The target is a Yippee domain-containing protein from Brassiceae.

Target sequence: MGMVFLIEKEEPAFTCVTCNAQIALGAHLLDDFYNLFEFYQVYNVMVGKDLVPYGNDLYYGYEVSCVNCCTVIGWRQIQDEPGTLYFRFEHGRIAPPPPPPPPPPPPPPPPQNPPDVQP

Starting binder sequence: SMPEYLKTPAGRREMLIRRRNDPQRLARQAEARIQEIREAGNPSPEEQQEIQKKQENLQMIAEMLQIVAERL

The two are predicted to dock like this:
């Protein structure tokens, strides 16, 4: 996946707060809903095989862990409707990319010759 | 792909409708479970803890539904 590697390098990425591994691209964000970031595609994660409860036992999903530090960062949500697969991460477990830097200030105007001062 | 569909007005509205339907179903399930425990009477300490968790979930669901209502 050489083209994906180049796109990831140039696109803003959400990162694991523990180890800074790149987890998801901003372009793949489906929604930020009720303290969960939701993505249809993620990277550098391990997905567990057992359903576990999350969200105060309101939801069930497969645990998603960062491959670099093994911290649980989210869940692959079980869908009632076919054709919708997505991953959820808590706001405190992955960090959004930093905002872009401000543009550089415009260059200063060229120096002007002093005006002629006449008494 | 699924992201491109979600960028359309029809796709966005469908996502919002689904966003409402799931919390409503989960709320009905939580209310039904609380009622079942209370109708049986004399809830055990474990059942009392389950009621507390379901009530917290109902508060979370109410907050979710408020967000969806603001988006619609």
């Amino acid at each position: 996946m050489g083209m994906v590697f180049l796109i990831e390098k140039e696109e803003p990425a959400f990162t694991c707060v523990t180890c800074n591994a790149q987890i998801a691209l901003g372009a793949h964000l489906l929604d930020d809903f009720y303290n969960l970031f939701e993505f249809y595609q993620v990277y550098n994660v391990m997905v567990g095989k057992d359903l576990v409860p999350y969200g105060n036992d309101l939801y069930y999903g497969y645990e998603v862990s960062c491959v670099n530090c093994c911290t649980v960062i989210g869940w692959r949500q079980i869908q009632d409707e076919p054709g919708t697969l997505y991953f959820r991460f808590e706001h405190g477990r992955i960090a959004p990319p930093p905002p872009p830097p401000p543009p550089p200030p415009p260059p200063p105007p060229p120096p002007q010759n002093p005006p002629d001062v006449q008494p | 792909s699924m992201p491109e569909y979600l960028k359309t007005p029809a796709g966005r509205r469908e996502m919002l409708i689904r966003r409402r339907n799931d919390p409503q179903r989960l709320a009905r399930q939580a209310e039904a479970r609380i009622q079942e425990i209370r109708e049986a009477g004399n809830p055990s300490p474990e059942e009392q803890q389950e009621i507390q968790k379901k009530q917290e979930n109902l508060q979370m669901i109410a907050e979710m539904l408020q967000i969806v209502a603001e988006r619609l």

Every structure and binding effect described here is computed, and none is measured.

We begin with E63->W, which is predicted to be strongly deleterious. In the starting design, E63 on the binder's third helix lies against the target's loop residue Y34 and hydrogen-bonds to it. With tryptophan, the binder has no reliable placement on the target. The large ring probably cannot reproduce that polar contact, so the starting design remains the running best.

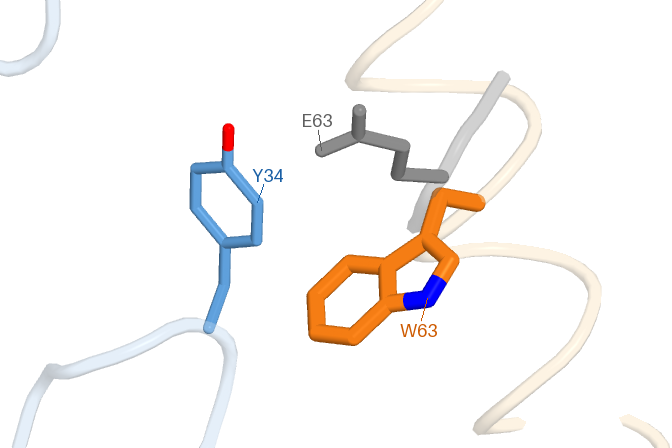
E63->W is shown beside target Y34, with the old side chain in gray, the new one in orange and target residues in blue. Only one of the repeated predictions is pictured each time, with dashes for its possible hydrogen bonds; the discussion ignores those that don't recur across predictions.

Next comes R19->F/V68->F, and the predicted effect is sharply negative. Binder R19, on the second helix, forms salt bridges with target D31 and E38 and rests on target F33, which binder V68 also touches from the third helix. The variant's binding mode is uncertain. Lost charge pairing or crowding around F33 could each be responsible.

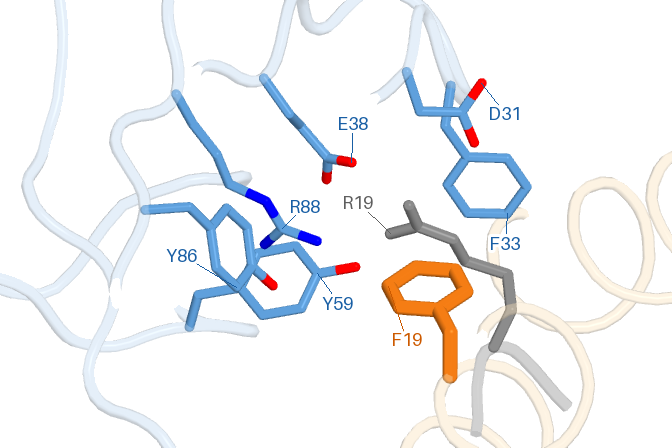
R19->F, laid onto the earlier design's pose, is shown with target D31, F33, E38 and R88.

The pair M60->A/E63->Q ranks far lower than the running best. Binder M60, on the third helix, sits against target Y34 and N56. Alanine shortens that side chain, while glutamine removes the charge from the binder's other Y34 contact. No dependable complex emerges, and we cannot separate the two changes.

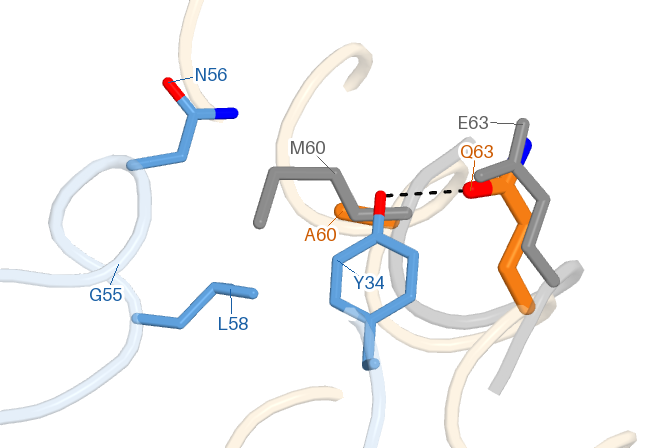
M60->A/E63->Q is shown with target Y34, G55, N56 and L58.

R18->G is expected to hurt badly. Binder R18, on the second helix, leans on target E81 and forms a salt bridge with it, whereas the glycine variant finds no clear docking position. Losing the bridge may matter, but glycine also makes a backbone flexible and may loosen the helix that carries R19.

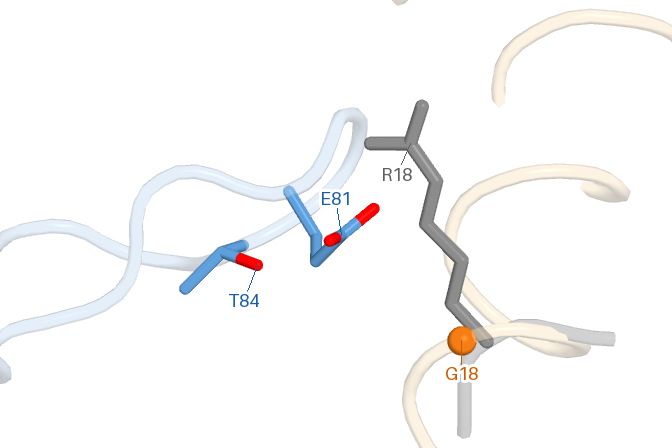
R18->G is shown with target E81 and T84.

The step E56->Q is predicted to be neutral. Glutamate and glutamine at this third-helix position both hydrogen-bond to target N56, so the charge seems dispensable. With nothing gained, we keep the starting design.

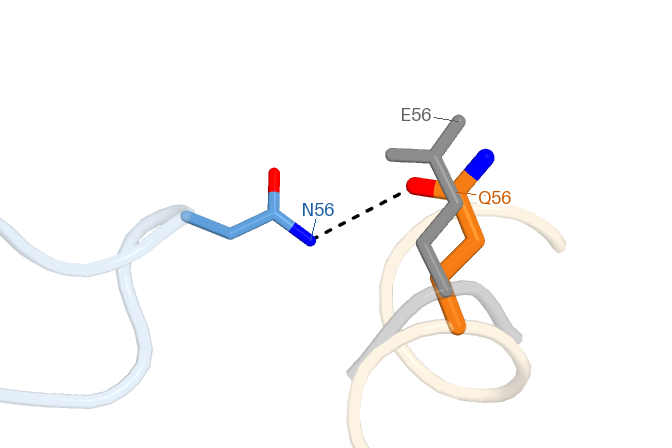
E56->Q is shown with target N56.

M60->Y underperforms in silico by a wide margin. The binder's methionine fits against target Y34 and N56, but with tyrosine the complex is poorly defined. A flexible chain can presumably follow this surface in a way that a rigid ring cannot.

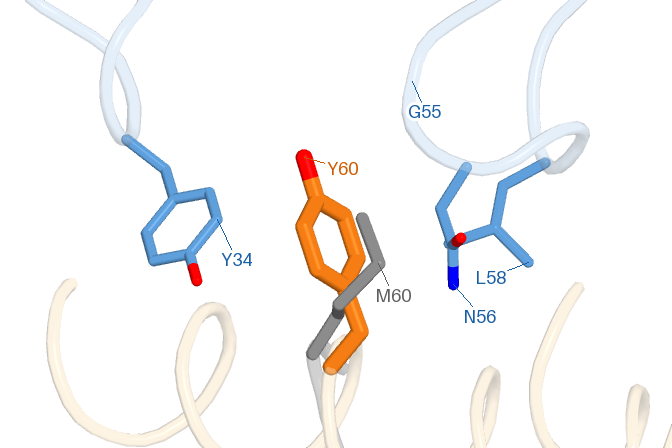
M60->Y is shown with target Y34, G55, N56 and L58.

Now take R12->Q/D22->E, both on the second helix, which is predicted to be beneficial. Binder R12 only grazes target L30, and Q12 makes no lasting contact in this model. Binder D22 sits near the like charge of target D80, while the longer E22 forms a salt bridge with target R88. Elsewhere, binder R18 trades target E81 for E38 and Y86, binder K53 gains a hydrogen bond to target N56, and binder M64 leaves target Y59. Swapping repulsion for attraction is a plausible explanation, though neither change is tested alone. Both are carried forward as the running best.

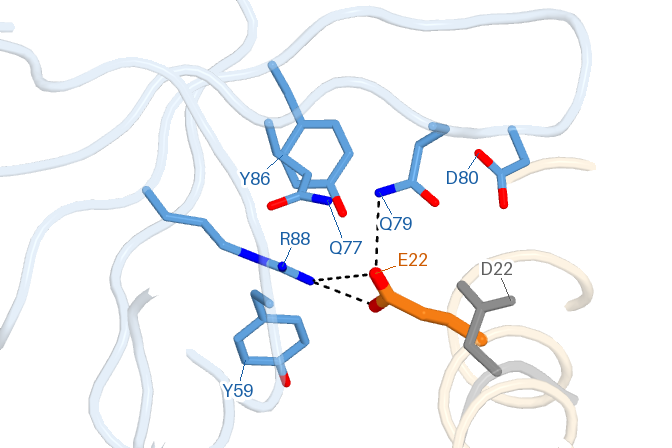
D22->E is shown with target Y59, D80, Y86 and R88.

With I67->W, the design ranks much lower. Binder I67, late in the third helix, nestles against target F33 and Y34. The tryptophan variant cannot be placed with confidence, which suggests too little room beside these rings.

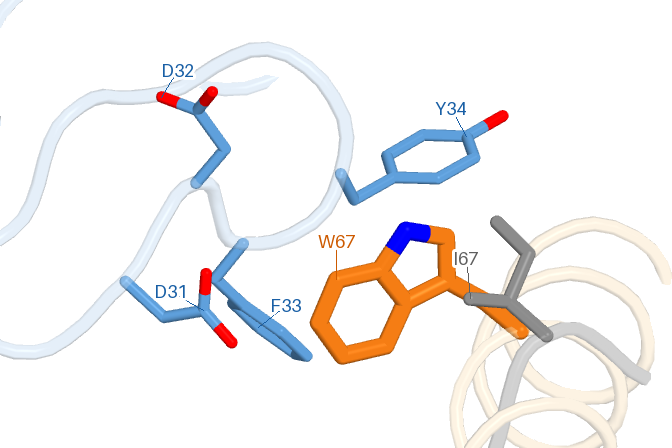
I67->W is shown with target D31, D32, F33 and Y34.

For R19->K, the predicted effect is neutral. Lysine keeps the salt bridges to target D31 and E38 and the contact with F33, and it no longer sits close to the like-charged target R88. Other contacts shift both ways: binder R18 returns to target E81, for example, and binder E22 loses target R88. Either long, positive side chain appears to serve, and the running best keeps arginine.

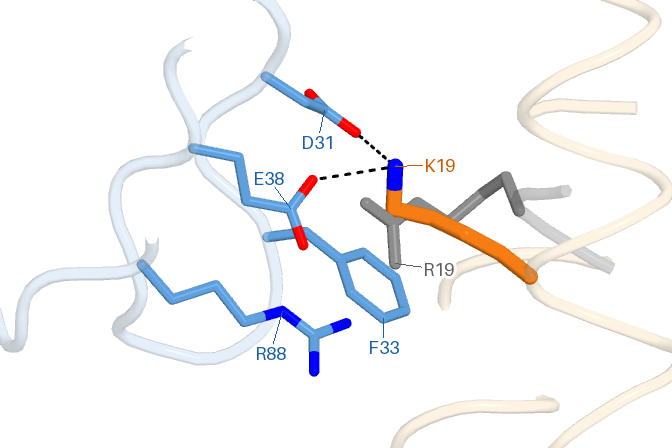
R19->K is shown with target D31, F33, E38 and R88.

R71->Q is predicted to be highly deleterious. Near the end of the third helix, binder R71 forms a salt bridge with target D31 and a hydrogen bond to the backbone of D32. Glutamine is shorter and uncharged, and the model no longer settles on a pose. This acidic strand seems to need arginine's reach and charge.

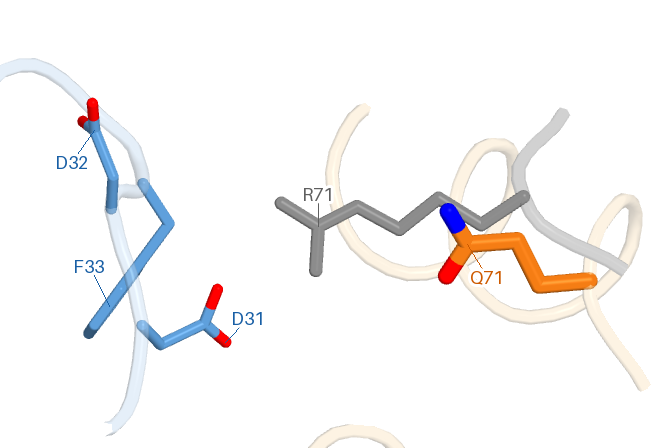
R71->Q is shown with target D31, D32 and F33.

E22->G ranks lower. Glycine gives up the salt bridge to target R88 and offers no stable contact in return. Binder R18 also loses target E38 and Y86, and binder M64 replaces L26 against target Y59. Since the R88 bridge also vanishes in the neutral R19->K step, a more flexible helix may be part of the cost.

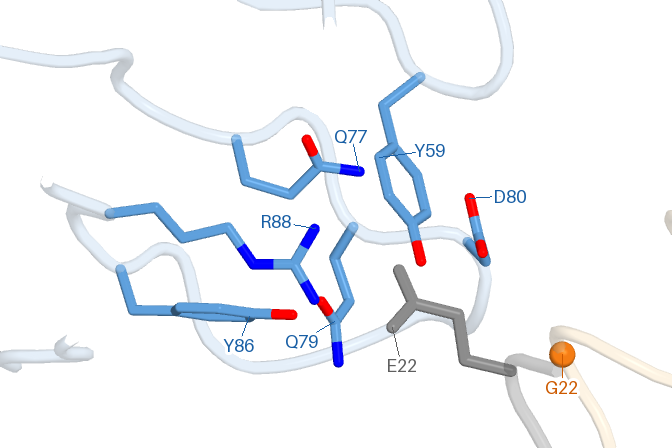
E22->G is shown with target Y59, D80, Y86 and R88.

The change R25->Q ranks about level with the running best and is not kept. Binder R25, on the second helix, forms a salt bridge with target D80, which glutamine merely brushes. This pairing with a loop apparently contributes little.

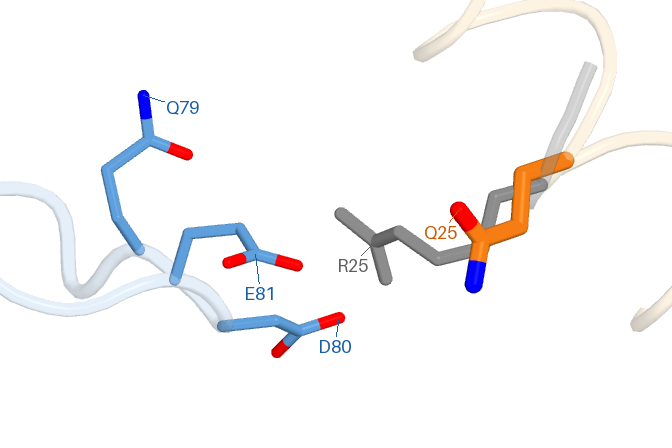
R25->Q is shown with target Q79, D80 and E81.

L26->R is expected to hurt considerably. Binder L26, on the second helix, covers the target's strand residues L58 and Y59. Arginine still touches L58 and adds a hydrogen bond to its backbone, but it loses Y59, and binder R18 loses target E38 and Y86. The new bond probably cannot make up for a poorer fit on this nonpolar patch.

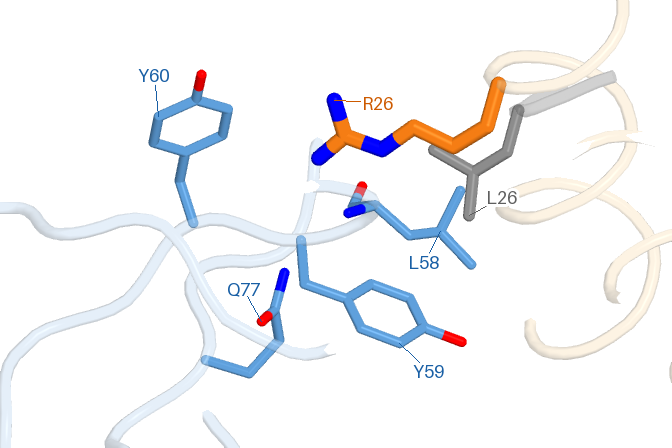
L26->R is shown with target L58, Y59, Y60 and Q77.

At the same position, L26->I also has a strongly negative predicted effect. Leucine's contacts with target L58 and Y59 give way to an uncertain complex. Isoleucine is just as hydrophobic but branches closer to the backbone, so shape seems to matter here as well as chemistry.

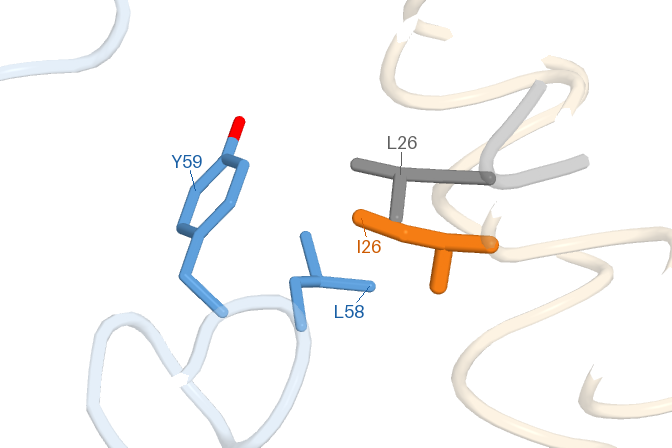
L26->I is shown with target L58 and Y59.

R19->F/R71->Q underperforms heavily in silico. It removes both of the binder's arginines that pair with target D31, and no trustworthy pose remains. R71->Q is already very costly alone, so this step says little about phenylalanine at position 19.

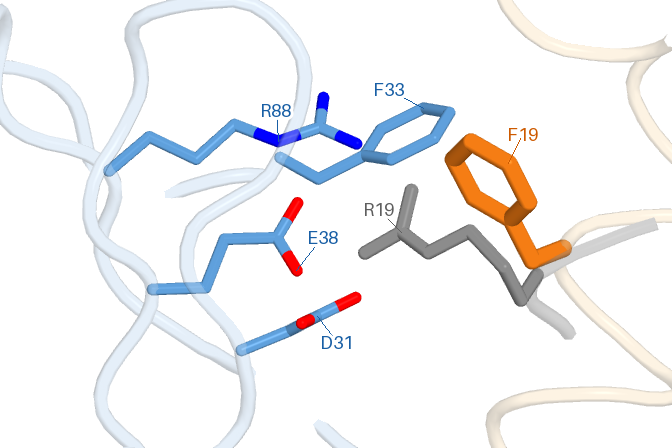
R19->F, laid onto the earlier design's pose, is shown with target D31, F33, E38 and R88.

E63->R ranks far lower. The binder's glutamate touches and hydrogen-bonds to target Y34, whereas arginine leaves the placement unresolved. Together with the tryptophan result, this suggests a preference for a modestly sized hydrogen-bond acceptor, perhaps for the tyrosine's hydroxyl.

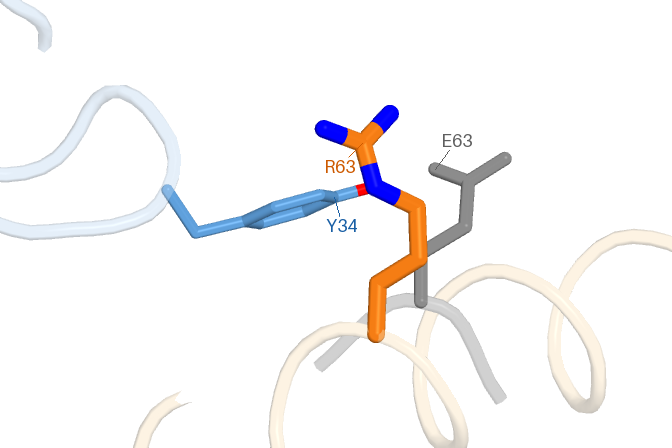
E63->R is shown with target Y34.

A30->I is predicted to be markedly deleterious. Binder A30, on the second helix, has no persistent target contact, and isoleucine only just reaches target L58. Binder R18 loses target E38 and Y86, and binder K53 loses its hydrogen bond to target N56. The added bulk may disturb how the helices sit, although the contacts do not explain so large a drop.

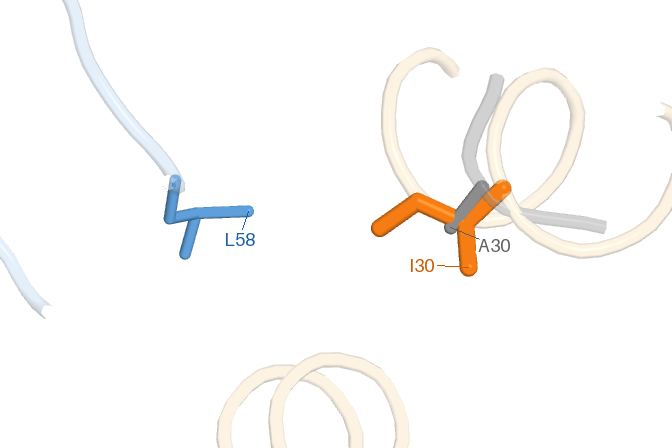
A30->I is shown with target L58.

P23->L outperforms the running best in silico and takes its place. Binder P23, within the second helix, makes no regular contact, while leucine lightly touches target F33 and Y59. The gain comes even though binder R18 loses target E38 and Y86 and binder E22 loses target R88. The contacts alone hardly account for it. Leucine may help by restoring the backbone hydrogen-bond donor that proline lacks, while adding a little nonpolar contact.

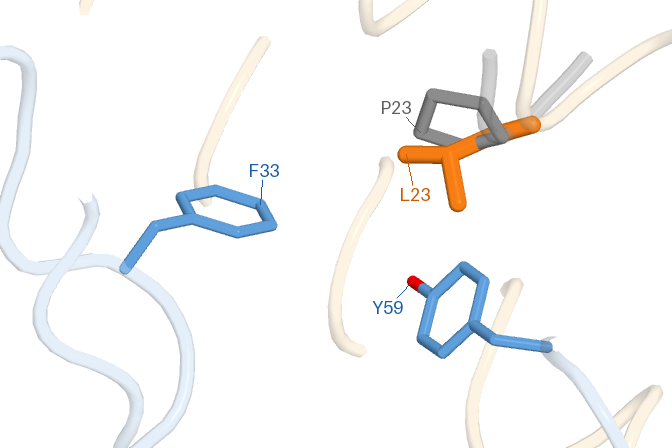
P23->L is shown with target F33 and Y59.

For L26->Q/R71->Y, the predicted effect is strongly negative. Glutamine puts a polar group at target L58 and Y59, and tyrosine removes the positive charge facing target D31. The model gives no convincing complex. Both positions are sensitive to single changes, so either could be responsible, and neither change is kept.

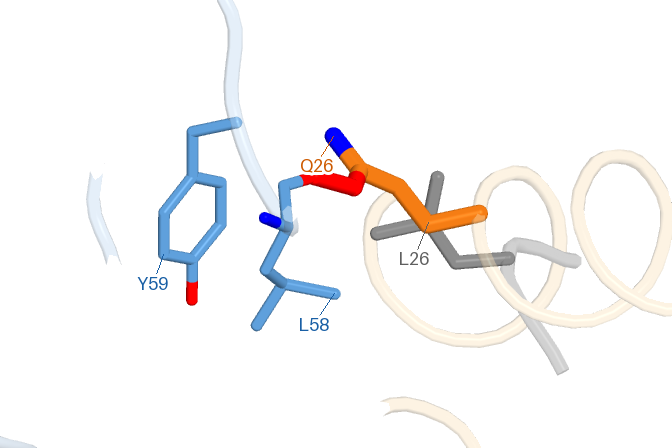
L26->Q is shown with target L58 and Y59.

The best design overall carries R12->Q/D22->E/P23->L. It ranks far higher than the start, and its interface is predicted with confidence.

Its sequence is: SMPEYLKTPAGQREMLIRRRNELQRLARQAEARIQEIREAGNPSPEEQQEIQKKQENLQMIAEMLQIVAERL

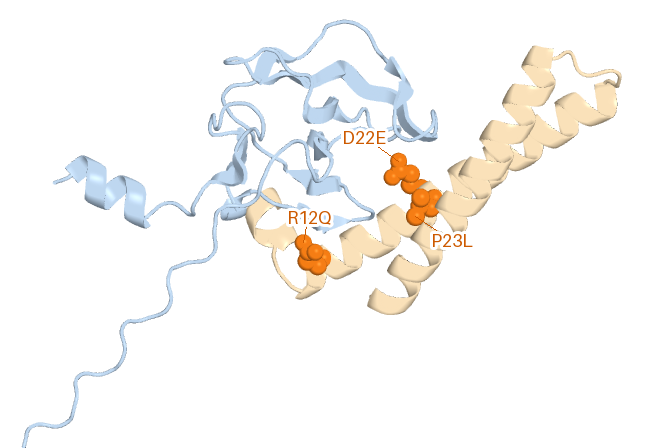
The whole final complex is shown with the target in pale blue, the binder in pale orange and the side chains that differ from the start as orange spheres.

So what does this target want? The predictions favor close-fitting nonpolar side chains over its F33, Y34, L58 and Y59, supplied by binder L26, M60, I61, M64, I67 and V68. Among those tested singly, position 26 prefers leucine even to isoleucine, and positions 60 and 67 do poorly with large rings.

Around that patch, the predictions favor positive charge facing target D31 and E38: arginine at binder position 71, and arginine or lysine at 19. Binder E63 suits target Y34, while binder K53, E56 and N57 meet the target's N56 and D57 loop, with glutamine acceptable at 56. The first helix and binder Q12 and M15 add contacts around target A27, L30 and Y40, though their individual worth is untested.

Along the binder's second helix, the modelled preference is for leucine over proline at 23, a small residue at 30, and no glycine at 18 or 22. Contacts with target D80, E81 and R88 look more negotiable, and a new hydrogen bond is not expected to repay a spoiled nonpolar fit.